# Antibody mutations at an ImmA/IrrE metallo-endopeptidase interface

The target was an ImmA/IrrE family metallo-endopeptidase from Actinomyces: MRPTMDALLDNAAEQGILVHWVTRMPAGLRGAYHLATRMILLREGMPDRLAVPTLMHELEHARRGDDGHQGGAVEAHINRAVACRLVTPESYRRAEVAVGPHPGALAVELDVARWVVAAYQDMLRVR

The starting antibody Fv, with each chain numbered sequentially, was: VH: QVQLKESGPGLVAPSQSLSITCTVSGFPVDLKSIHWVRQPPGKGLEWLGVIWMFGYITYNSALMSRLSINRDNSKSQVFLKLNSLQTDDTAIYYCARLREIESTEFDYWGQGTLVTVSA VL: DIQMTQSPASLSASVGETVTITCRASENIKNELAWYQHKQGKSPQLLVYNADTLEEGVPSRFSGSGSGTQFSLKINSLQPEDFGSYYCQHGDNDSWTFGGGTKLEIK

All structures and changes in binding described here were computed, not measured.

## The heavy and light loops around target R24 and H34

The first mutant carried heavy E102Y. The glutamate had rested on target V22 and hydrogen-bonded to target T23 and R24. Predicted binding was far poorer, and the parent sequence stayed. No reliable pose emerged, so the cause could not be traced to particular contacts.

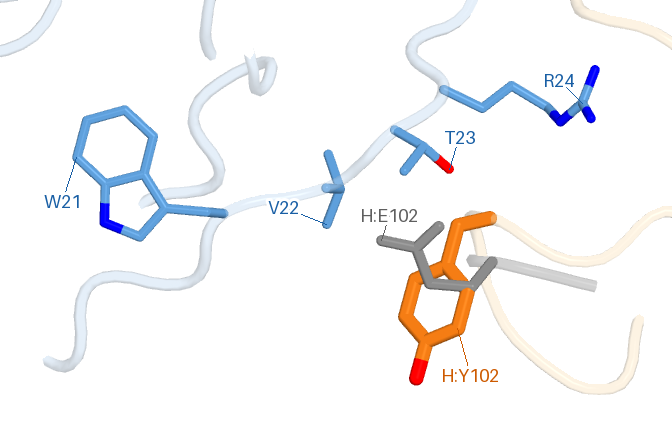
Heavy E102Y is shown near target V22, T23 and R24, with the old side chain gray, the new one orange and the target blue. Each close-up shows one of several predicted models, with close polar atoms joined by dashes; some don't hold up in repeat predictions, and the text doesn't count them.

The next mutant combined heavy L31Y and light D92W. The leucine had only grazed target H34 and T37, and the aspartate target R24. The modeled complex was stabilized, and this became the parent sequence. Heavy Y31 lay against target H34 and T37, while light W92 covered target R24, M25 and P26. Larger rings probably filled loosely occupied space, though this mutant could not separate their contributions.

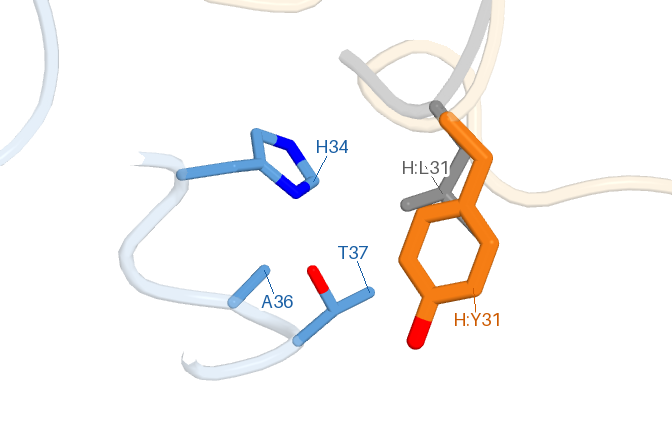
Heavy L31Y is shown with target H34, A36 and T37.

Heavy T104S removed a methyl group from a residue that by then only brushed target R24. The prediction placed it about level with the parent sequence, which was kept. Serine brushed the same arginine, suggesting that the methyl contributed little.

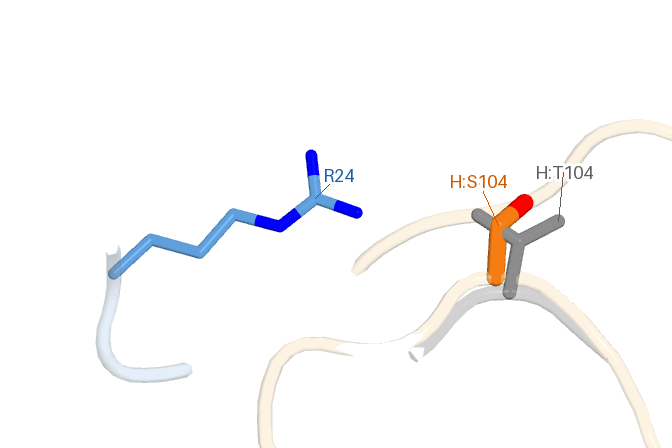
Heavy T104S is shown with target R24.

Heavy M53F replaced a methionine lying against target H34. Computed binding was superior, and the mutation was carried forward. Phenylalanine reached both H34 and L41 on the target's strands, and heavy D30 gained another hydrogen bond to target H34. A broad, rigid ring probably covered this patch better than a flexible chain.

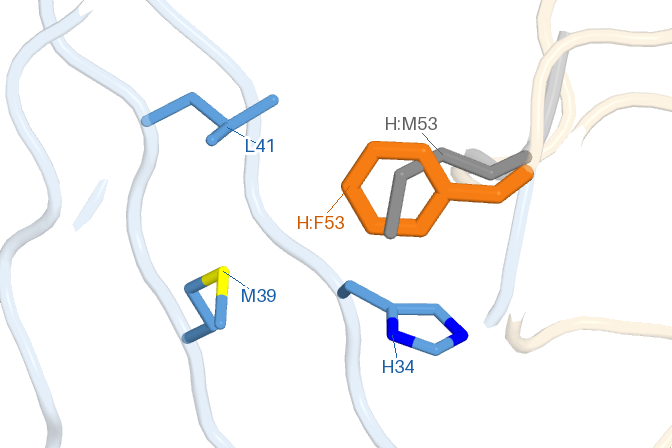
Heavy M53F is shown with target H34, M39 and L41.

Heavy E102I removed the carboxylate from the residue bonding to target T23 and R24. Binding was expected to be poorer, so the glutamate stayed. Isoleucine touched target V22 and R24 and kept the bond made by its own backbone, but lost the others. Nonpolar contact apparently could not replace them.

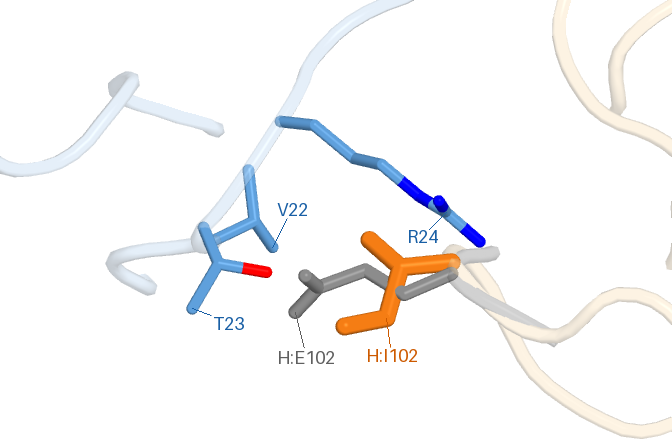
Heavy E102I is shown with target V22, T23 and R24.

Heavy Y31H was paired with light E32P. The tyrosine had covered target H34 and T37, and the glutamate had formed a salt bridge with target R24. The modeled complex was destabilized, and neither mutation was kept. Histidine held only target T37, and proline hardly reached the arginine. Either the reduced coverage or the missing charge pair could have been responsible.

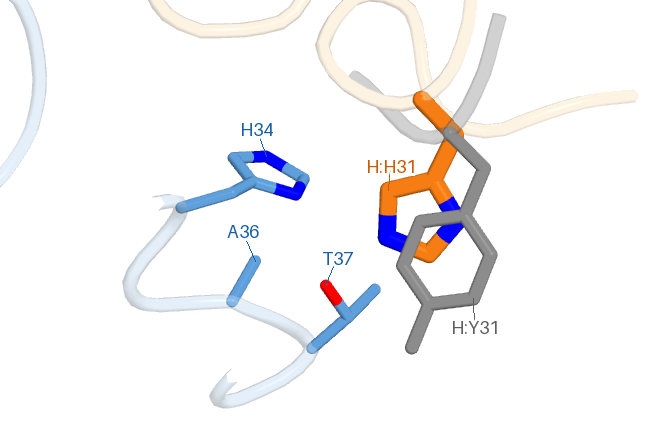
Heavy Y31H is shown with target H34, A36 and T37.

## CDR-H2 and CDR-H3 along target V22 to L41

Heavy W52F shrank a ring that sat against target P26. The prediction put it below the parent sequence, which stood. Phenylalanine still met the proline, though heavy E102 lost its bond to the target R24 backbone. The larger indole may have braced neighboring loops, but the direct contacts did not explain the difference.

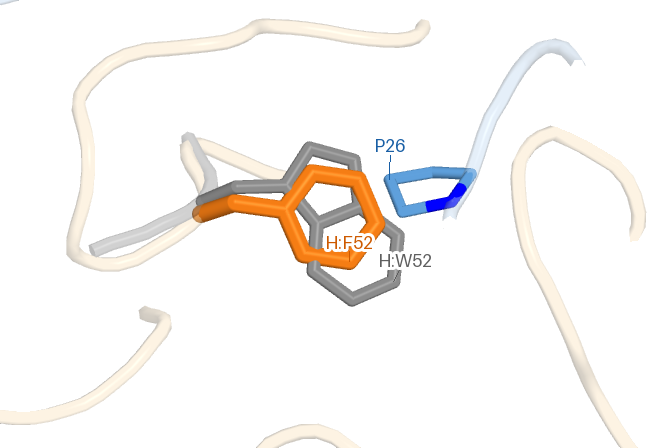
Heavy W52F is shown with target P26.

Heavy E102S shortened the side chain that lay along target V22 and T23 and bonded to the target backbone. Computed binding was inferior, and the parent sequence was unchanged. Serine kept bonds to the target T23 side chain and, through its own backbone, to target R24. It lost the packing and the bonds to the target backbone, suggesting that reach mattered as well as polarity.

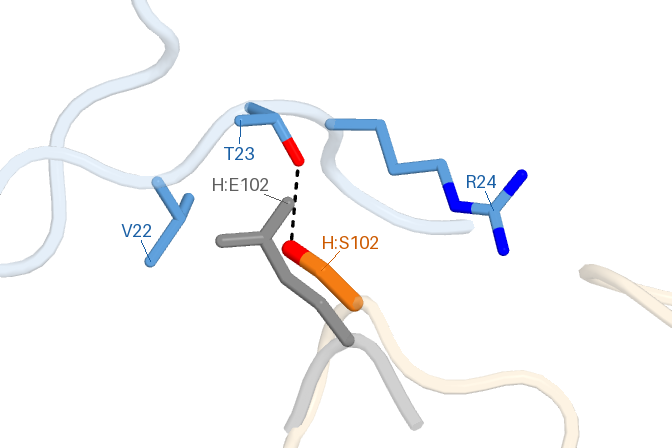
Heavy E102S is shown with target V22, T23 and R24.

Heavy F53L exchanged the ring on target H34 and L41 for a branched chain. Binding was predicted to be poorer, and the mutant was set aside. Leucine scarcely touched target H34 and missed L41, and heavy D30 and E102 each lost a hydrogen bond. Hydrophobicity alone seemed insufficient here.

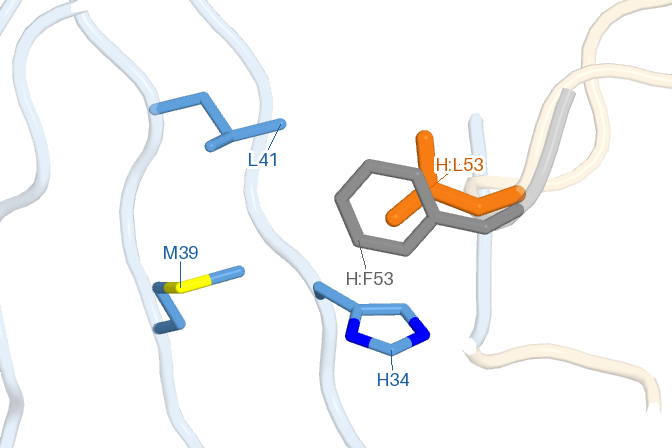
Heavy F53L is shown with target H34, M39 and L41.

Heavy F53I replaced the same ring with a chain that branches next to the backbone. The modeled complex was greatly destabilized, so phenylalanine remained. Isoleucine only skimmed target H34 and L41, and heavy E102 lost its hold on target T23. A poor fit here may have shifted the binder enough to disturb CDR-H3.

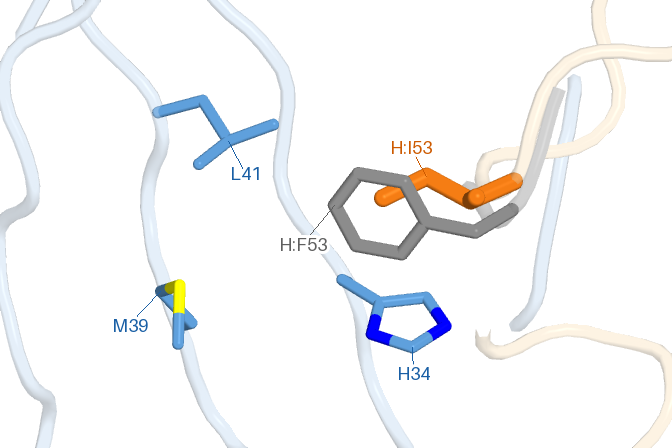
Heavy F53I is shown with target H34, M39 and L41.

Heavy D30T and heavy E102N together removed two negative charges. The aspartate had bonded to target H34 through both backbone and side chain, and the glutamate had spanned target V22 to R24. The pair fell below the parent sequence in predicted binding and was dropped. Threonine kept only its backbone bond, and asparagine bonded only to the target R24 backbone. Both losses may have contributed.

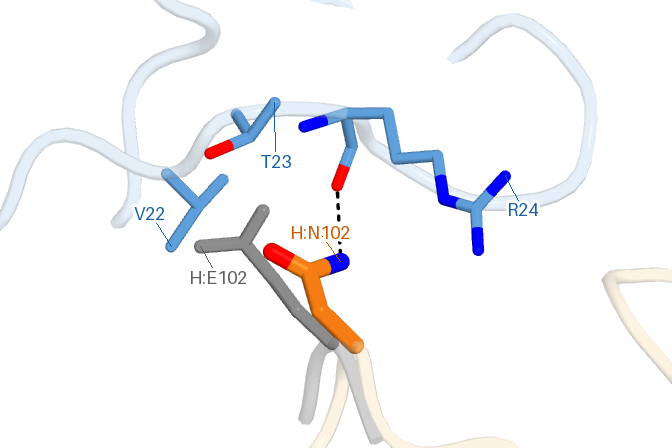
Heavy E102N is shown with target V22, T23 and R24.

## The loops surrounding target P26

Light W92D restored the starting aspartate in place of the ring covering target R24, M25 and P26. Computed binding was inferior, and tryptophan was retained. Aspartate made only glancing contact with target R24, despite their opposite charges. This single reversal suggested that the indole's broad surface mattered in its own right.

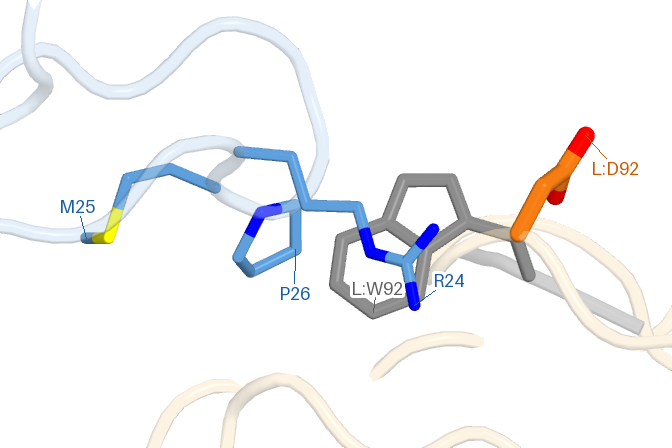
Light W92D is shown with target R24, M25 and P26.

Heavy Y56H came with heavy I101E. The tyrosine had rested on target A27 and L29, while the isoleucine had just reached target V22 and P26. Binding was expected to be poorer, and the parent sequence held. Histidine touched only target A27, and glutamate bonded to target H20. That bond apparently did not offset the lost packing or the cost of a charge near nonpolar residues, though the mutations were not separated.

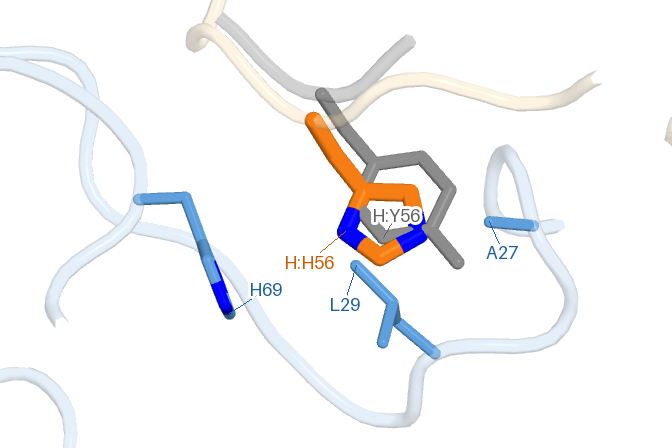
Heavy Y56H is shown with target A27, L29 and H69.

Heavy F54I was combined with light N93Y. The phenylalanine had nestled among target P26, L29, A32 and L41, and the asparagine had bonded to the target A27 backbone. The modeled complex was strongly destabilized, and both were discarded. Isoleucine kept only target P26 and A32, while tyrosine lay on target A27 and G28 without the bond. An underfilled hydrophobic patch, the missing bond or both could explain this.

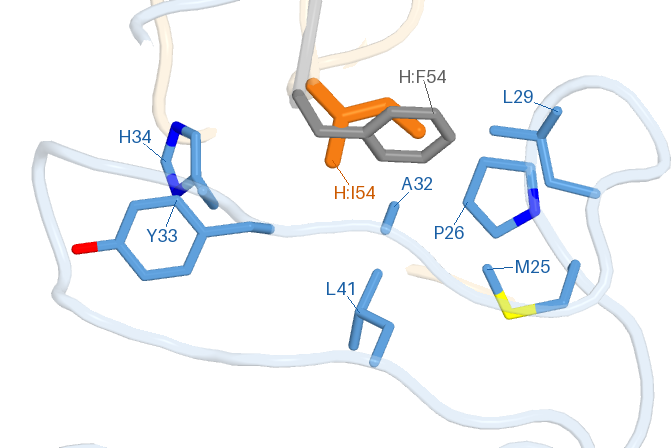
Heavy F54I is shown with target P26, L29, A32 and L41 and their neighbors.

Heavy W52V and heavy I101Y changed the tryptophan on target P26 and the isoleucine that grazed target V22 and P26. The prediction placed the pair far below the parent sequence, which stayed. Valine made no lasting target contact. Tyrosine met target V22 and bonded to the target R24 backbone, while heavy E102 lost its bonds to that residue. Uncovering the proline probably hurt, but the tyrosine's hydroxyl may also have competed with the glutamate.

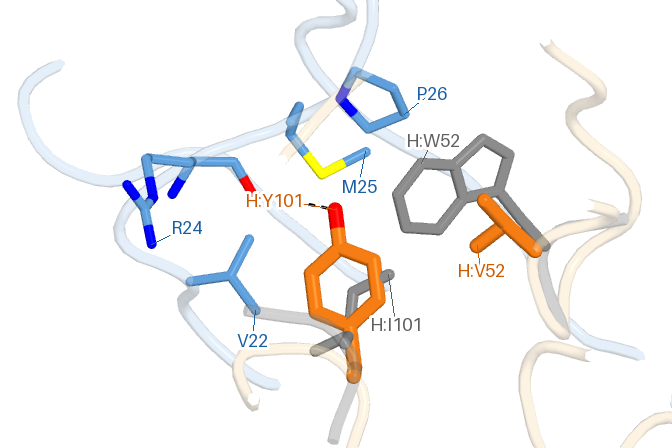
Heavy I101Y and heavy W52V are shown with target V22, R24, M25 and P26.

Heavy I101F alone replaced that same isoleucine beside target V22 and P26. Computed binding was superior, and this became the parent sequence. Phenylalanine packed against target V22, M25, P26 and L41, and heavy F54 regained a backbone hydrogen bond with target H69. A ring with no polar group probably filled this hydrophobic space without displacing heavy E102.

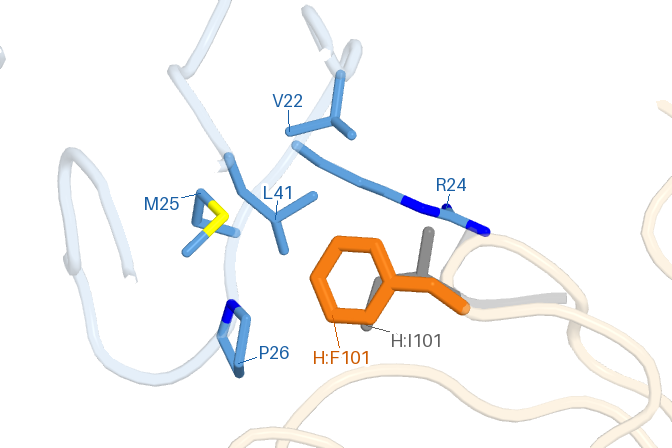
Heavy I101F is shown with target V22, M25, P26 and L41, alongside R24.

## The interface as a whole

The best design carried heavy L31Y, M53F and I101F and light D92W. It was predicted to bind far better than the start, with a confidently modeled interface.

Its sequence was: VH: QVQLKESGPGLVAPSQSLSITCTVSGFPVDYKSIHWVRQPPGKGLEWLGVIWFFGYITYNSALMSRLSINRDNSKSQVFLKLNSLQTDDTAIYYCARLREFESTEFDYWGQGTLVTVSA VL: DIQMTQSPASLSASVGETVTITCRASENIKNELAWYQHKQGKSPQLLVYNADTLEEGVPSRFSGSGSGTQFSLKINSLQPEDFGSYYCQHGWNDSWTFGGGTKLEIK

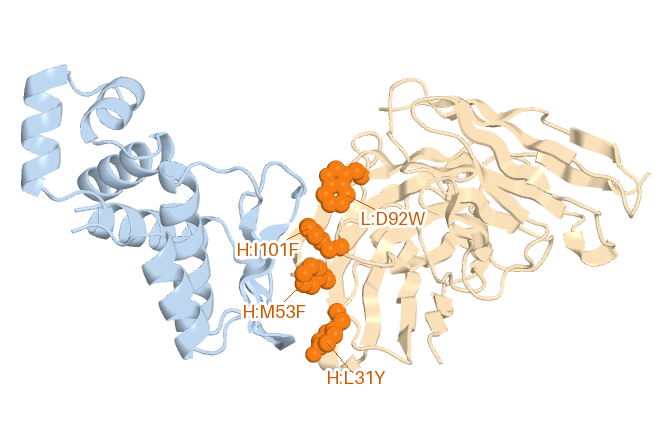
The whole final complex is shown with the target pale blue, the binder pale orange and the changed side chains as orange spheres.

The predictions favored aromatic side chains around the target's V22, M25, P26, H34 and L41. Single mutations supported phenylalanine at heavy 53 and 101 and tryptophan at heavy 52 and light 92. Heavy Y31, F54 and Y56 extended this coverage, though they were only changed in pairs.

Among the polar contacts, the predictions most clearly favored glutamate at heavy 102, with the reach to bond to both the side chain and backbone of target T23. Paired mutations also hinted at keeping heavy D30 on target H34, light E32 on target R24 and light N93 on the target A27 backbone. Heavy 104 tolerated serine.

The predictions argued against shrinking the interface rings, especially to a branched chain at heavy 53, and against replacing heavy E102 with an aromatic, nonpolar or shorter residue. Added bulk was favored where a side chain sat loosely against the target and the nearby hydrogen bonds could largely be preserved.